Biochemist: The target is an AMP-binding protein from Mangrovibacter phragmitis: MRIIDSQEHDELTQIALFWTASWKYPQWIAVKDSNHEISYGEQRDWMLRIVQFLKDEGVHAGDRFAIEPPPGFGLIASILAVQFIDAAYVPLNRNAPVARNSLILNDSQPRMIINESGHSNFAGFQAKSLYQMLWYLLLRIHY

The starting nanobody, numbered sequentially along its chain, is: QVQLQESGGGLVQAGGSLRLSCAASGNTSSIYGMGWYRQAPGKEREFVAAIKWNGNTGYADSVKGRFTISRDNAKNTVYLQMNSLKPEDTAVYYCASDKPSYWGQGTQVTVSS

Co-folded model of the target and the binder:
């Protein structure tokens, strides 16, 4: 058995800063858009739902995830979740031509695409729906 | 459900040390972080420290350098090592998980001058 020592220093990474803020200031607004105000605590909860989904899919540190951005807290939660599991994200631009996004995907070889629909227009790559990931724990935990 | 059980509180002289423990039991497989808050009489509950299950820690400025949070994943237990204690650290200390509604009952820490 190994005791995990917490003496690793605070890192100035995005995920390390977010993690601390989510405990320190859980009621402060972290994400604000035209439809939502999401506190740091709430944003952490959304991130962790995605983390649980990814862990159950068997992903590993170092895996890459292409993220097709819808604006708002869901995109931020996806990026934070990928960072939380020590993986990397590859942004796709939904307004770019299919050929350009195909080149990005072929070059990066991500484990999956995260988007709103859960459908991939790119041969050889599977997509997972952002909304299914955000609600994953509710669907799983009620059995 | 998840149950959190704190221990290790007590009375200590200023400059002394205490180690708090929080054991989690029940359905713990989806806990990805745990932490500590404290509440002194007449004050709002404040953040002390938190740990992510794979090592990252965060601290309130008032305790940084004096307190250390750590985790034993095999036992689902977190520890708060509290050194160089000050009377201002007197409070009820609460363990919390990253899930809403999972709080311990609290353990009293009293630091006498």
């Amino acid at each position: 058995m190994r005791i995990i020592d917490s003496q690793e220093h605070d890192e100035l990474t995005q995920i390390a800063l977010f993690w601390t803020a989510s405990w320190k200031y859980p009621q402060w607004i972290a994400v604000k858009d035209s439809n939502h105000e999401i506190s740091y605590g709430e944003q952490r909860d959304w991130m962790l739902r995605i983390v649980q989904f990814l862990k159950d899919e068997g992903v590993h540190a170092g895996d890459r995830f292409a993220i097709e951005p819808p604006p708002g807290f869901g995109l931020i939660a996806s990026i934070l979740a990928v960072q939380f599991i020590d993986a990397a994200y590859v942004p796709l631009n939904r307004n770019a031509p299919v050929a350009r996004n195909s080149l990005i995907l072929n070059d990066s070889q991500p484990r999956m695409i995260i988007n709103e629909s859960g459908h991939s227009n790119f041969a050889g790559f599977q997509a997972k729906s952002l909304y299914q990931m955000l609600w994953y724990l509710l669907l799983r935990i009620h059995y | 459900q998840v149950q959190l059980q704190e221990s290790g509180g007590g009375l200590v002289q200023a400059g002394g040390s205490l180690r708090l423990s929080c054991a989690a039991s029940g359905n713990t497989s989806s806990i990805y972080g745990m932490g500590w808050y404290r509440q002194a009489p007449g004050k709002e509950r404040e953040f002390v420290a938190a740990i992510k299950w794979n090592g990252n820690t965060g601290y309130a400025d008032s305790v940084k350098g004096r307190f250390t949070i750590s985790r034993d994943n095999a036992k689902n237990t977190v520890y708060l090592q509290m050194n160089s204690l000050k009377p201002e650290d007197t409070a009820v200390y609460y363990c919390a998980s990253d899930k809403p509604s999972y709080w311990g009952q609290g353990t009293q820490v009293t630091v006498s001058s």

Structural biologist: All structures and binding changes here are predictions, not measurements.

Biochemist: The first trial makes G33A and K52T in the binder. Gly33 grazes the target's Trp19 and Trp23, while Lys52 packs against its Trp19 and Phe84. Is the variant expected to keep, gain or lose binding?

Structural biologist: Likely to lose a great deal, so the starting design stays. No reliable pose emerges, and either mutation could be responsible.

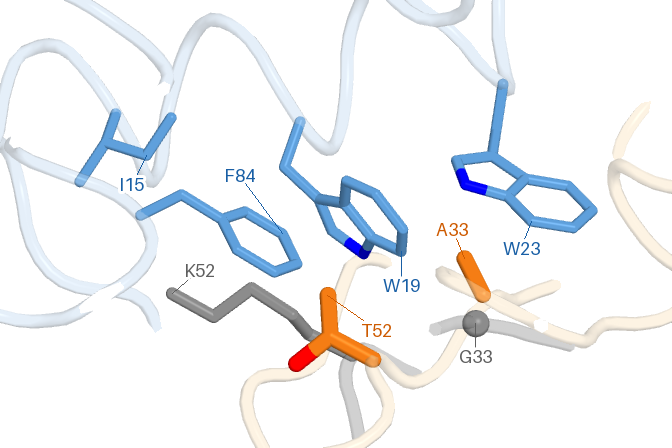
K52T and G33A are overlaid on the earlier pose by target Ile15, Trp19, Trp23 and Phe84, with old side chains gray, new ones orange and target residues blue. Each close-up shows one of several predicted models, with close polar atoms joined by dashes; the text counts only contacts that most of the models share.

Biochemist: Next come S29Y and N56P. Ser29 brushes target Gln52, and Asn56 brushes target Ala16 and Trp19. How would you characterise the outcome?

Structural biologist: Improved predicted binding, and both mutations carry forward. Tyr29 only skims target Gln52 and Leu137, and Pro56 makes no lasting contact, so the contacts don't explain the gain.

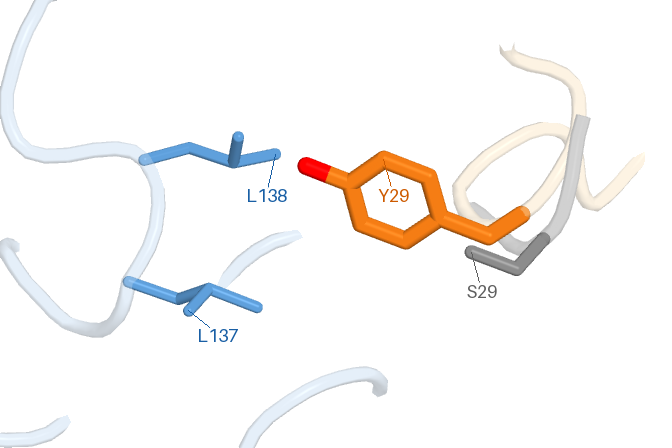
S29Y is shown with target Leu137 and Leu138.

Biochemist: Take K52L and S97Y. Lys52 now adds a hydrogen bond to target Phe84's backbone, while Ser97 grazes target Trp23 and Arg44. Tighter, looser or the same?

Structural biologist: Much looser in the prediction, with no dependable pose. Leucine's side chain cannot make that bond, and tyrosine may be too bulky, but the effects can't be separated.

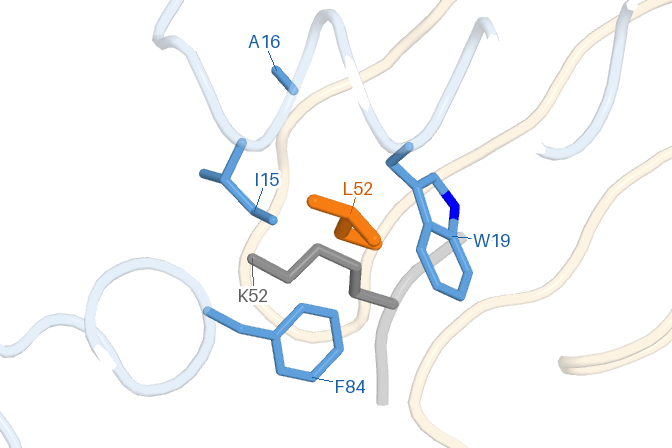
K52L is shown with target Ile15, Ala16, Trp19 and Phe84.

Biochemist: G58P and A96V replace residues that hardly reach target Thr20 and Trp23, respectively. Is affinity enhanced over the best design so far?

Structural biologist: Yes, predicted affinity is enhanced, and both are kept. Pro58 rests against target Trp19 and Thr20, and Val96 against target Trp23. Added nonpolar packing plausibly outweighs the loss of binder Trp53's packing with target Phe84 and binder Asn54's hydrogen bond to target Asp86.

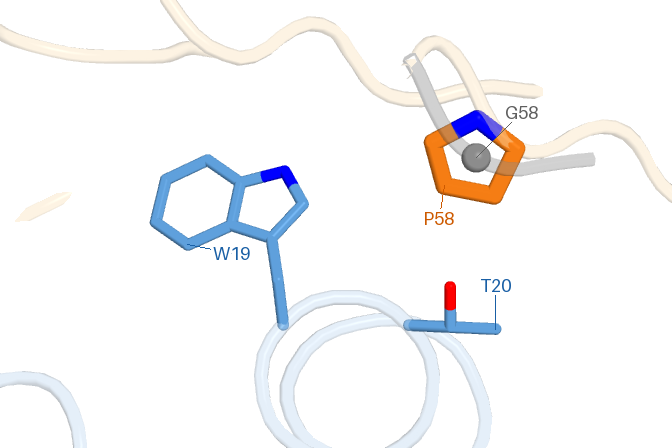
G58P is shown with target Trp19 and Thr20.

Biochemist: Now Y32N and D98L. Tyr32 lies against target Leu48, Val51, Gln52, Lys55 and Phe84, hydrogen-bonding to Gln52. Asp98 meets target Trp23 and Leu48, and its backbone bonds to target Arg44. Is it correct that this variant outperforms the best design so far?

Structural biologist: No, it is predicted to underperform badly, without a credible pose. Asparagine probably cannot cover the ring's broad patch, though Leu98 may contribute.

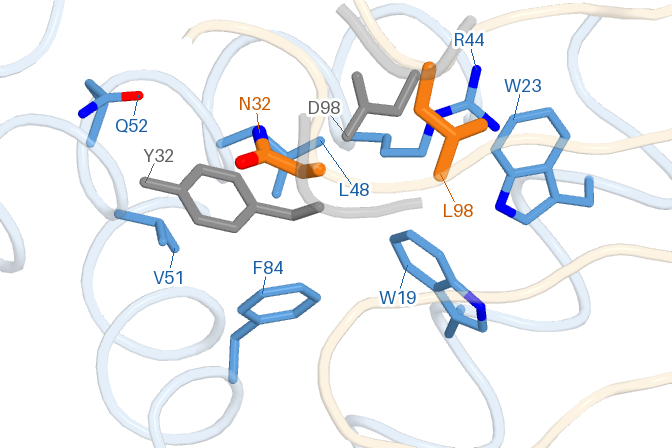
Y32N and D98L are overlaid on the earlier pose by target Trp19, Trp23, Arg44, Leu48, Val51, Gln52 and Phe84.

Biochemist: Y32R and D98N replace those same residues, with the same contacts. Should binding hold, rise or fall?

Structural biologist: It is expected to fall sharply, again with no trustworthy pose. Arginine may suit the largely hydrophobic patch poorly, and Asn98 removes a negative charge near target Arg44.

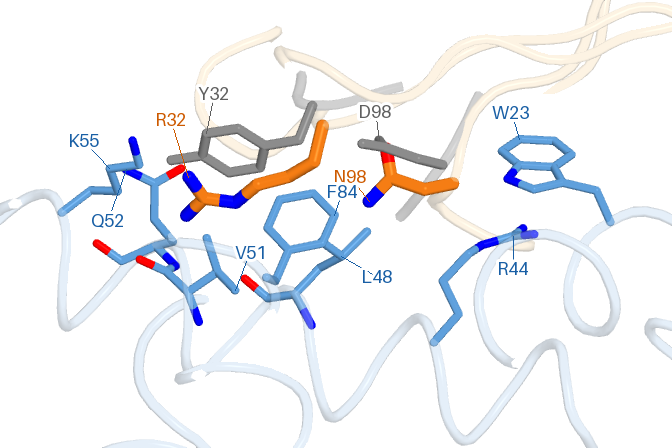
Y32R and D98N are overlaid on the earlier pose by target Trp23, Arg44, Leu48, Val51, Gln52, Lys55 and Phe84.

Biochemist: Characterise G35L with Y59D. Gly35 lightly touches target Trp23, and Tyr59 grazes target Lys24.

Structural biologist: Severely impaired binding is predicted, and the pose is uncertain. Leucine may not fit where glycine sits, though losing the binder's tyrosine could also matter.

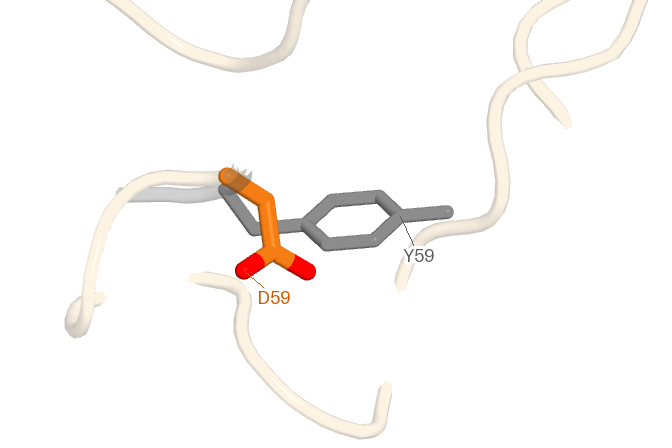
Y59D is overlaid on the earlier pose, with no target residue near enough to draw.

Biochemist: What is the verdict on Y29S with D98G? Tyr29 by now packs against target Leu137 and Ile141, and Asp98 still engages target Trp23, Arg44 and Leu48.

Structural biologist: Far looser, as modelled. Ser29 merely brushes target Gln52, and Gly98 skims target Arg44, Asp45 and Leu48. Stripping packing from two places probably explains it.

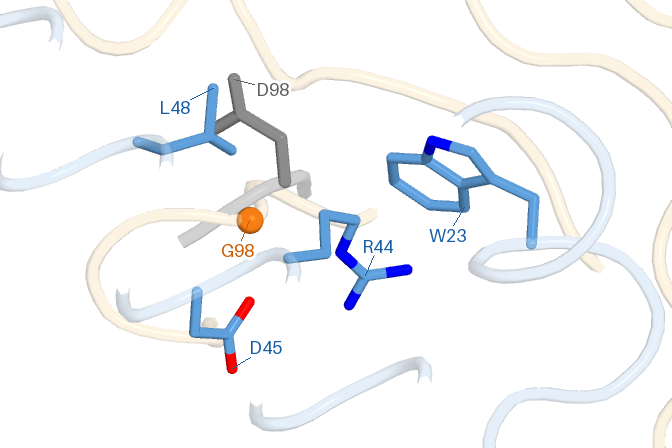
D98G is shown with target Trp23, Arg44, Asp45 and Leu48.

Biochemist: M34I and G35V change two residues that just reach target Trp23. Is affinity enhanced?

Structural biologist: No, computed affinity is greatly diminished, with no reliable pose. Both larger replacements for Gly35 have fared badly, suggesting little room there, but neither comes alone.

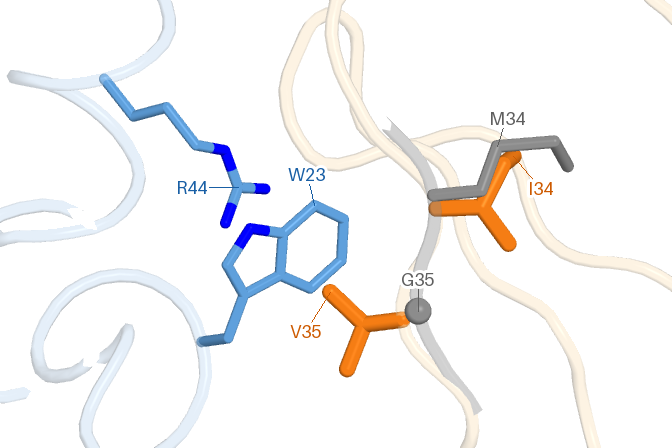
G35V and M34I are overlaid on the earlier pose by target Trp23 and Arg44.

Biochemist: Y32R now comes with Y59F. Tyr32 covers the patch around target Leu48, and Tyr59 grazes target Lys24. Does this outperform the best design so far?

Structural biologist: It underperforms heavily in the prediction, and no pose is convincing. Since Y59F only removes a hydroxyl, suspicion falls mainly on losing Tyr32, without proof.

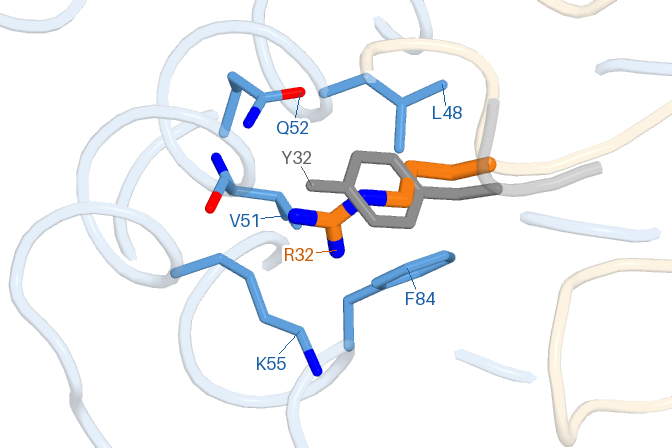
Y32R is overlaid on the earlier pose by target Leu48, Val51, Gln52, Lys55 and Phe84.

Biochemist: Consider P58V, K99Y and P100L. Pro58 sits against target Trp19 and Thr20, Lys99 against target Asp45, Leu48 and Leu137, and Pro100 grazes that Asp45. Is binding kept, gained or lost?

Structural biologist: Likely gained, and all three carry forward. Val58 packs against target Thr20 and Lys24. Tyr99 keeps lysine's partners and adds packing and a hydrogen bond with target Arg49, while Leu100's backbone bonds to target Asp45. A neutral ring may suit that arginine better than a positive lysine, though credit can't be assigned. The gain comes despite binder Tyr32 losing its bond and packing with target Gln52.

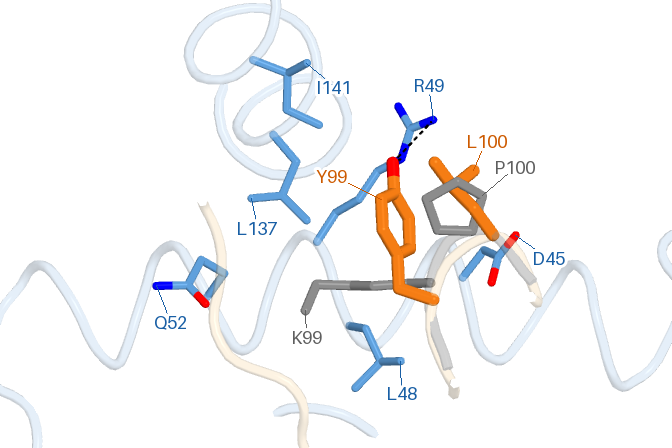
K99Y and P100L are shown with target Asp45, Leu48, Arg49, Gln52, Leu137 and Ile141.

Biochemist: Characterise S30L with A50I. Ser30's backbone hydrogen-bonds to target Gln52, and Ala50 rests on target Trp23.

Structural biologist: Predicted binding is strongly impaired. Both new residues pack against those same partners, but the bond disappears, as do binder Leu100's bond to target Asp45 and binder Tyr99's packing with target Arg49. The extra bulk may shift the binder.

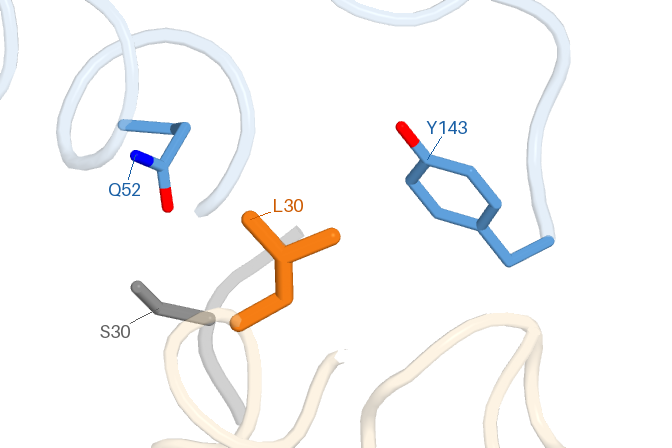
S30L is shown with target Gln52 and Tyr143.

Biochemist: Then A50M and Y99A. Ala50 touches target Trp23, and Tyr99 spans target Asp45, Leu48, Arg49 and Leu137. Tighter, looser or unchanged?

Structural biologist: Looser, by prediction. Met50 reaches both target Trp19 and Trp23, but Ala99 only grazes target Asp45, and binder Lys52 and Trp53 stop packing against target Phe84. Methionine's extra contact apparently cannot compensate.

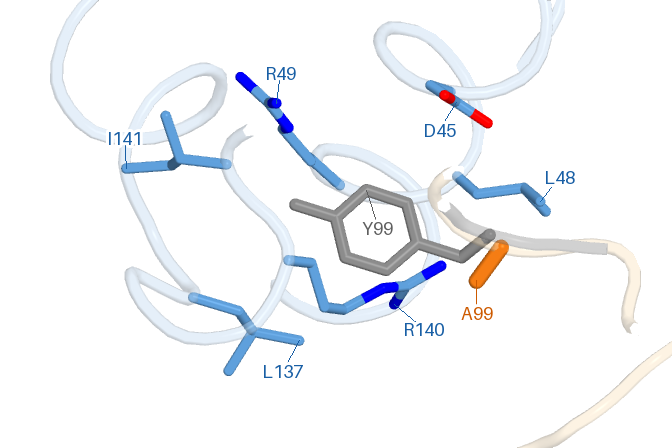
Y99A is shown with target Asp45, Leu48, Arg49, Leu137, Arg140 and Ile141.

Biochemist: Do T28K, S30A and I51L enhance affinity? Thr28 skims target Arg140 and Ile141, Ser30 bonds to target Gln52, and Ile51 brushes target Trp19.

Structural biologist: No, expected affinity is much diminished. Ala30 keeps the backbone bond, and Lys28 and Leu51 make only faint contact. Binder Trp53 loses packing with target Phe84, and binder Tyr99 with target Asp45 and Leu48, but the local contacts don't explain why.

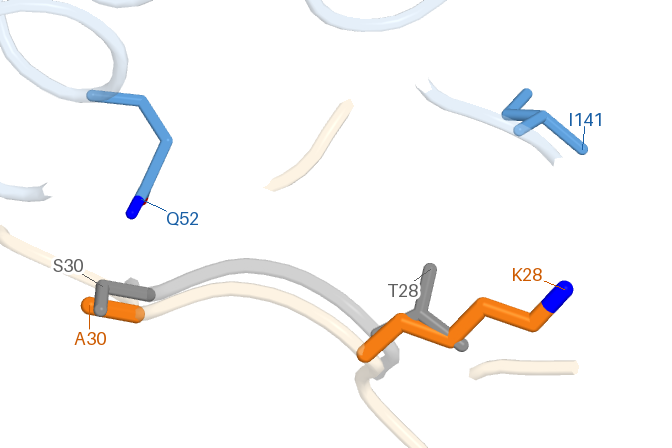
T28K and S30A are shown with target Gln52 and Ile141.

Biochemist: Next are K52M and Y99S. Lys52 lies on target Trp19 and Phe84, and Tyr99 on the patch around target Arg49. Is it fair to say this beats the best design so far?

Structural biologist: No, it is predicted to fall far short. Met52 retains both partners, whereas Ser99 scarcely reaches target Asp45 and Leu48, and binder Ser30 and Leu100 lose their backbone bonds. Losing the ring seems the likelier cause.

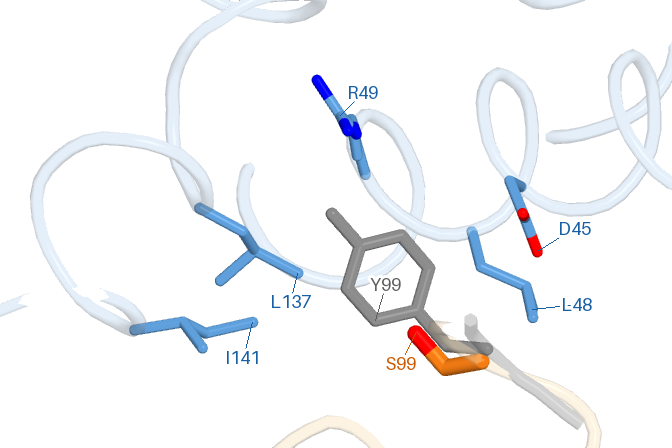
Y99S is shown with target Asp45, Leu48, Arg49, Leu137 and Ile141.

Biochemist: Would K52G, Y59G and L100N keep, gain or lose binding? Lys52 contacts target Trp19 and Phe84, Tyr59 grazes target Lys24, and Leu100's backbone bonds to target Asp45.

Structural biologist: A large loss is expected, with no dependable pose. Two glycines might remove packing and loosen the binder's CDR2 loop.

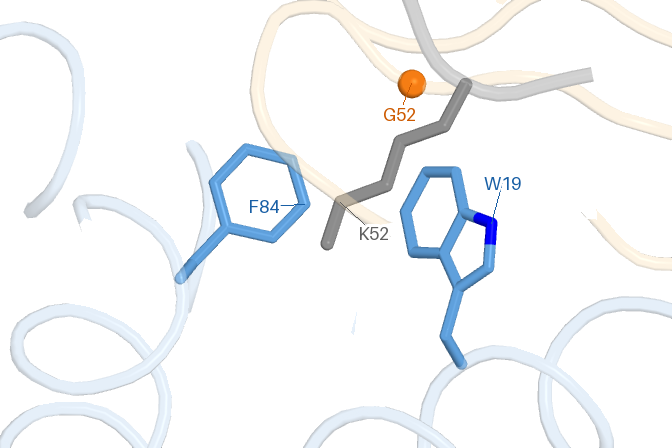
K52G is shown with target Trp19 and Phe84.

Biochemist: Characterise Y29F, G33A and L100T. Tyr29 rests on target Leu137 and Ile141, Gly33 brushes target Trp19 and Trp23, and Leu100 bonds to target Asp45.

Structural biologist: Greatly impaired predicted binding, with the pose unresolved. Both trials containing G33A end this way, hinting that even a methyl crowds the target's tryptophans, though neither isolates it.

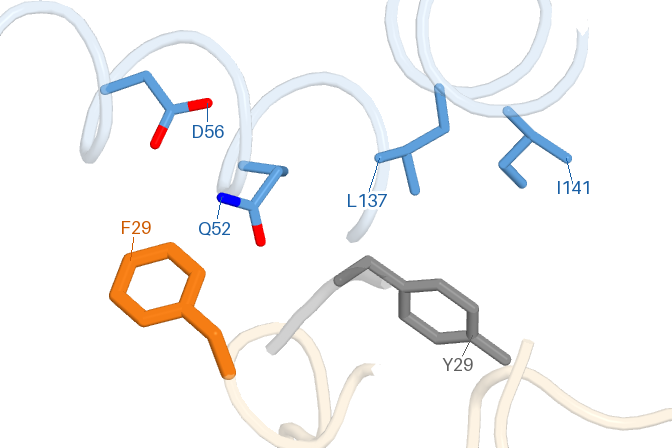
Y29F is overlaid on the earlier pose by target Gln52, Asp56, Leu137 and Ile141.

Biochemist: Which design is best overall?

Structural biologist: The one carrying S29Y, N56P, G58V, A96V, K99Y and P100L. It has a confidently modelled interface and is predicted to bind far better than the start: QVQLQESGGGLVQAGGSLRLSCAASGNTYSIYGMGWYRQAPGKEREFVAAIKWNGPTVYADSVKGRFTISRDNAKNTVYLQMNSLKPEDTAVYYCVSDYLSYWGQGTQVTVSS

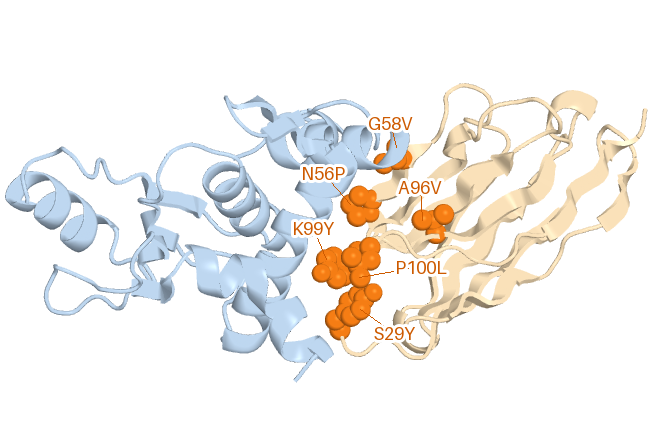
The final complex shows the target in pale blue and the binder in pale orange, with side chains that differ from the start as orange spheres.

Biochemist: What does this target want from a binder?

Structural biologist: The predictions favor aromatic rings against its helices: binder Tyr32 on target Leu48, Val51, Lys55 and Phe84; binder Tyr99 on target Asp45, Leu48, Arg49 and Leu137; and binder Tyr29 on target Leu137 and Ile141.

They also favor nonpolar packing around target Trp23, from binder Tyr37, Phe47, Ala50 and Val96, with a compact residue such as Val58 beside target Thr20. Binder Lys52 and Trp53 cover target Phe84, and the backbones of binder Ser30, Asp98 and Leu100 bond to target Gln52, Arg44 and Asp45, respectively.

They disfavor enlarging binder Gly33 or Gly35, shrinking its Tyr99, or replacing its Tyr32, Lys52 or Asp98. Because the mutations always come in groups, each single-position preference remains an inference.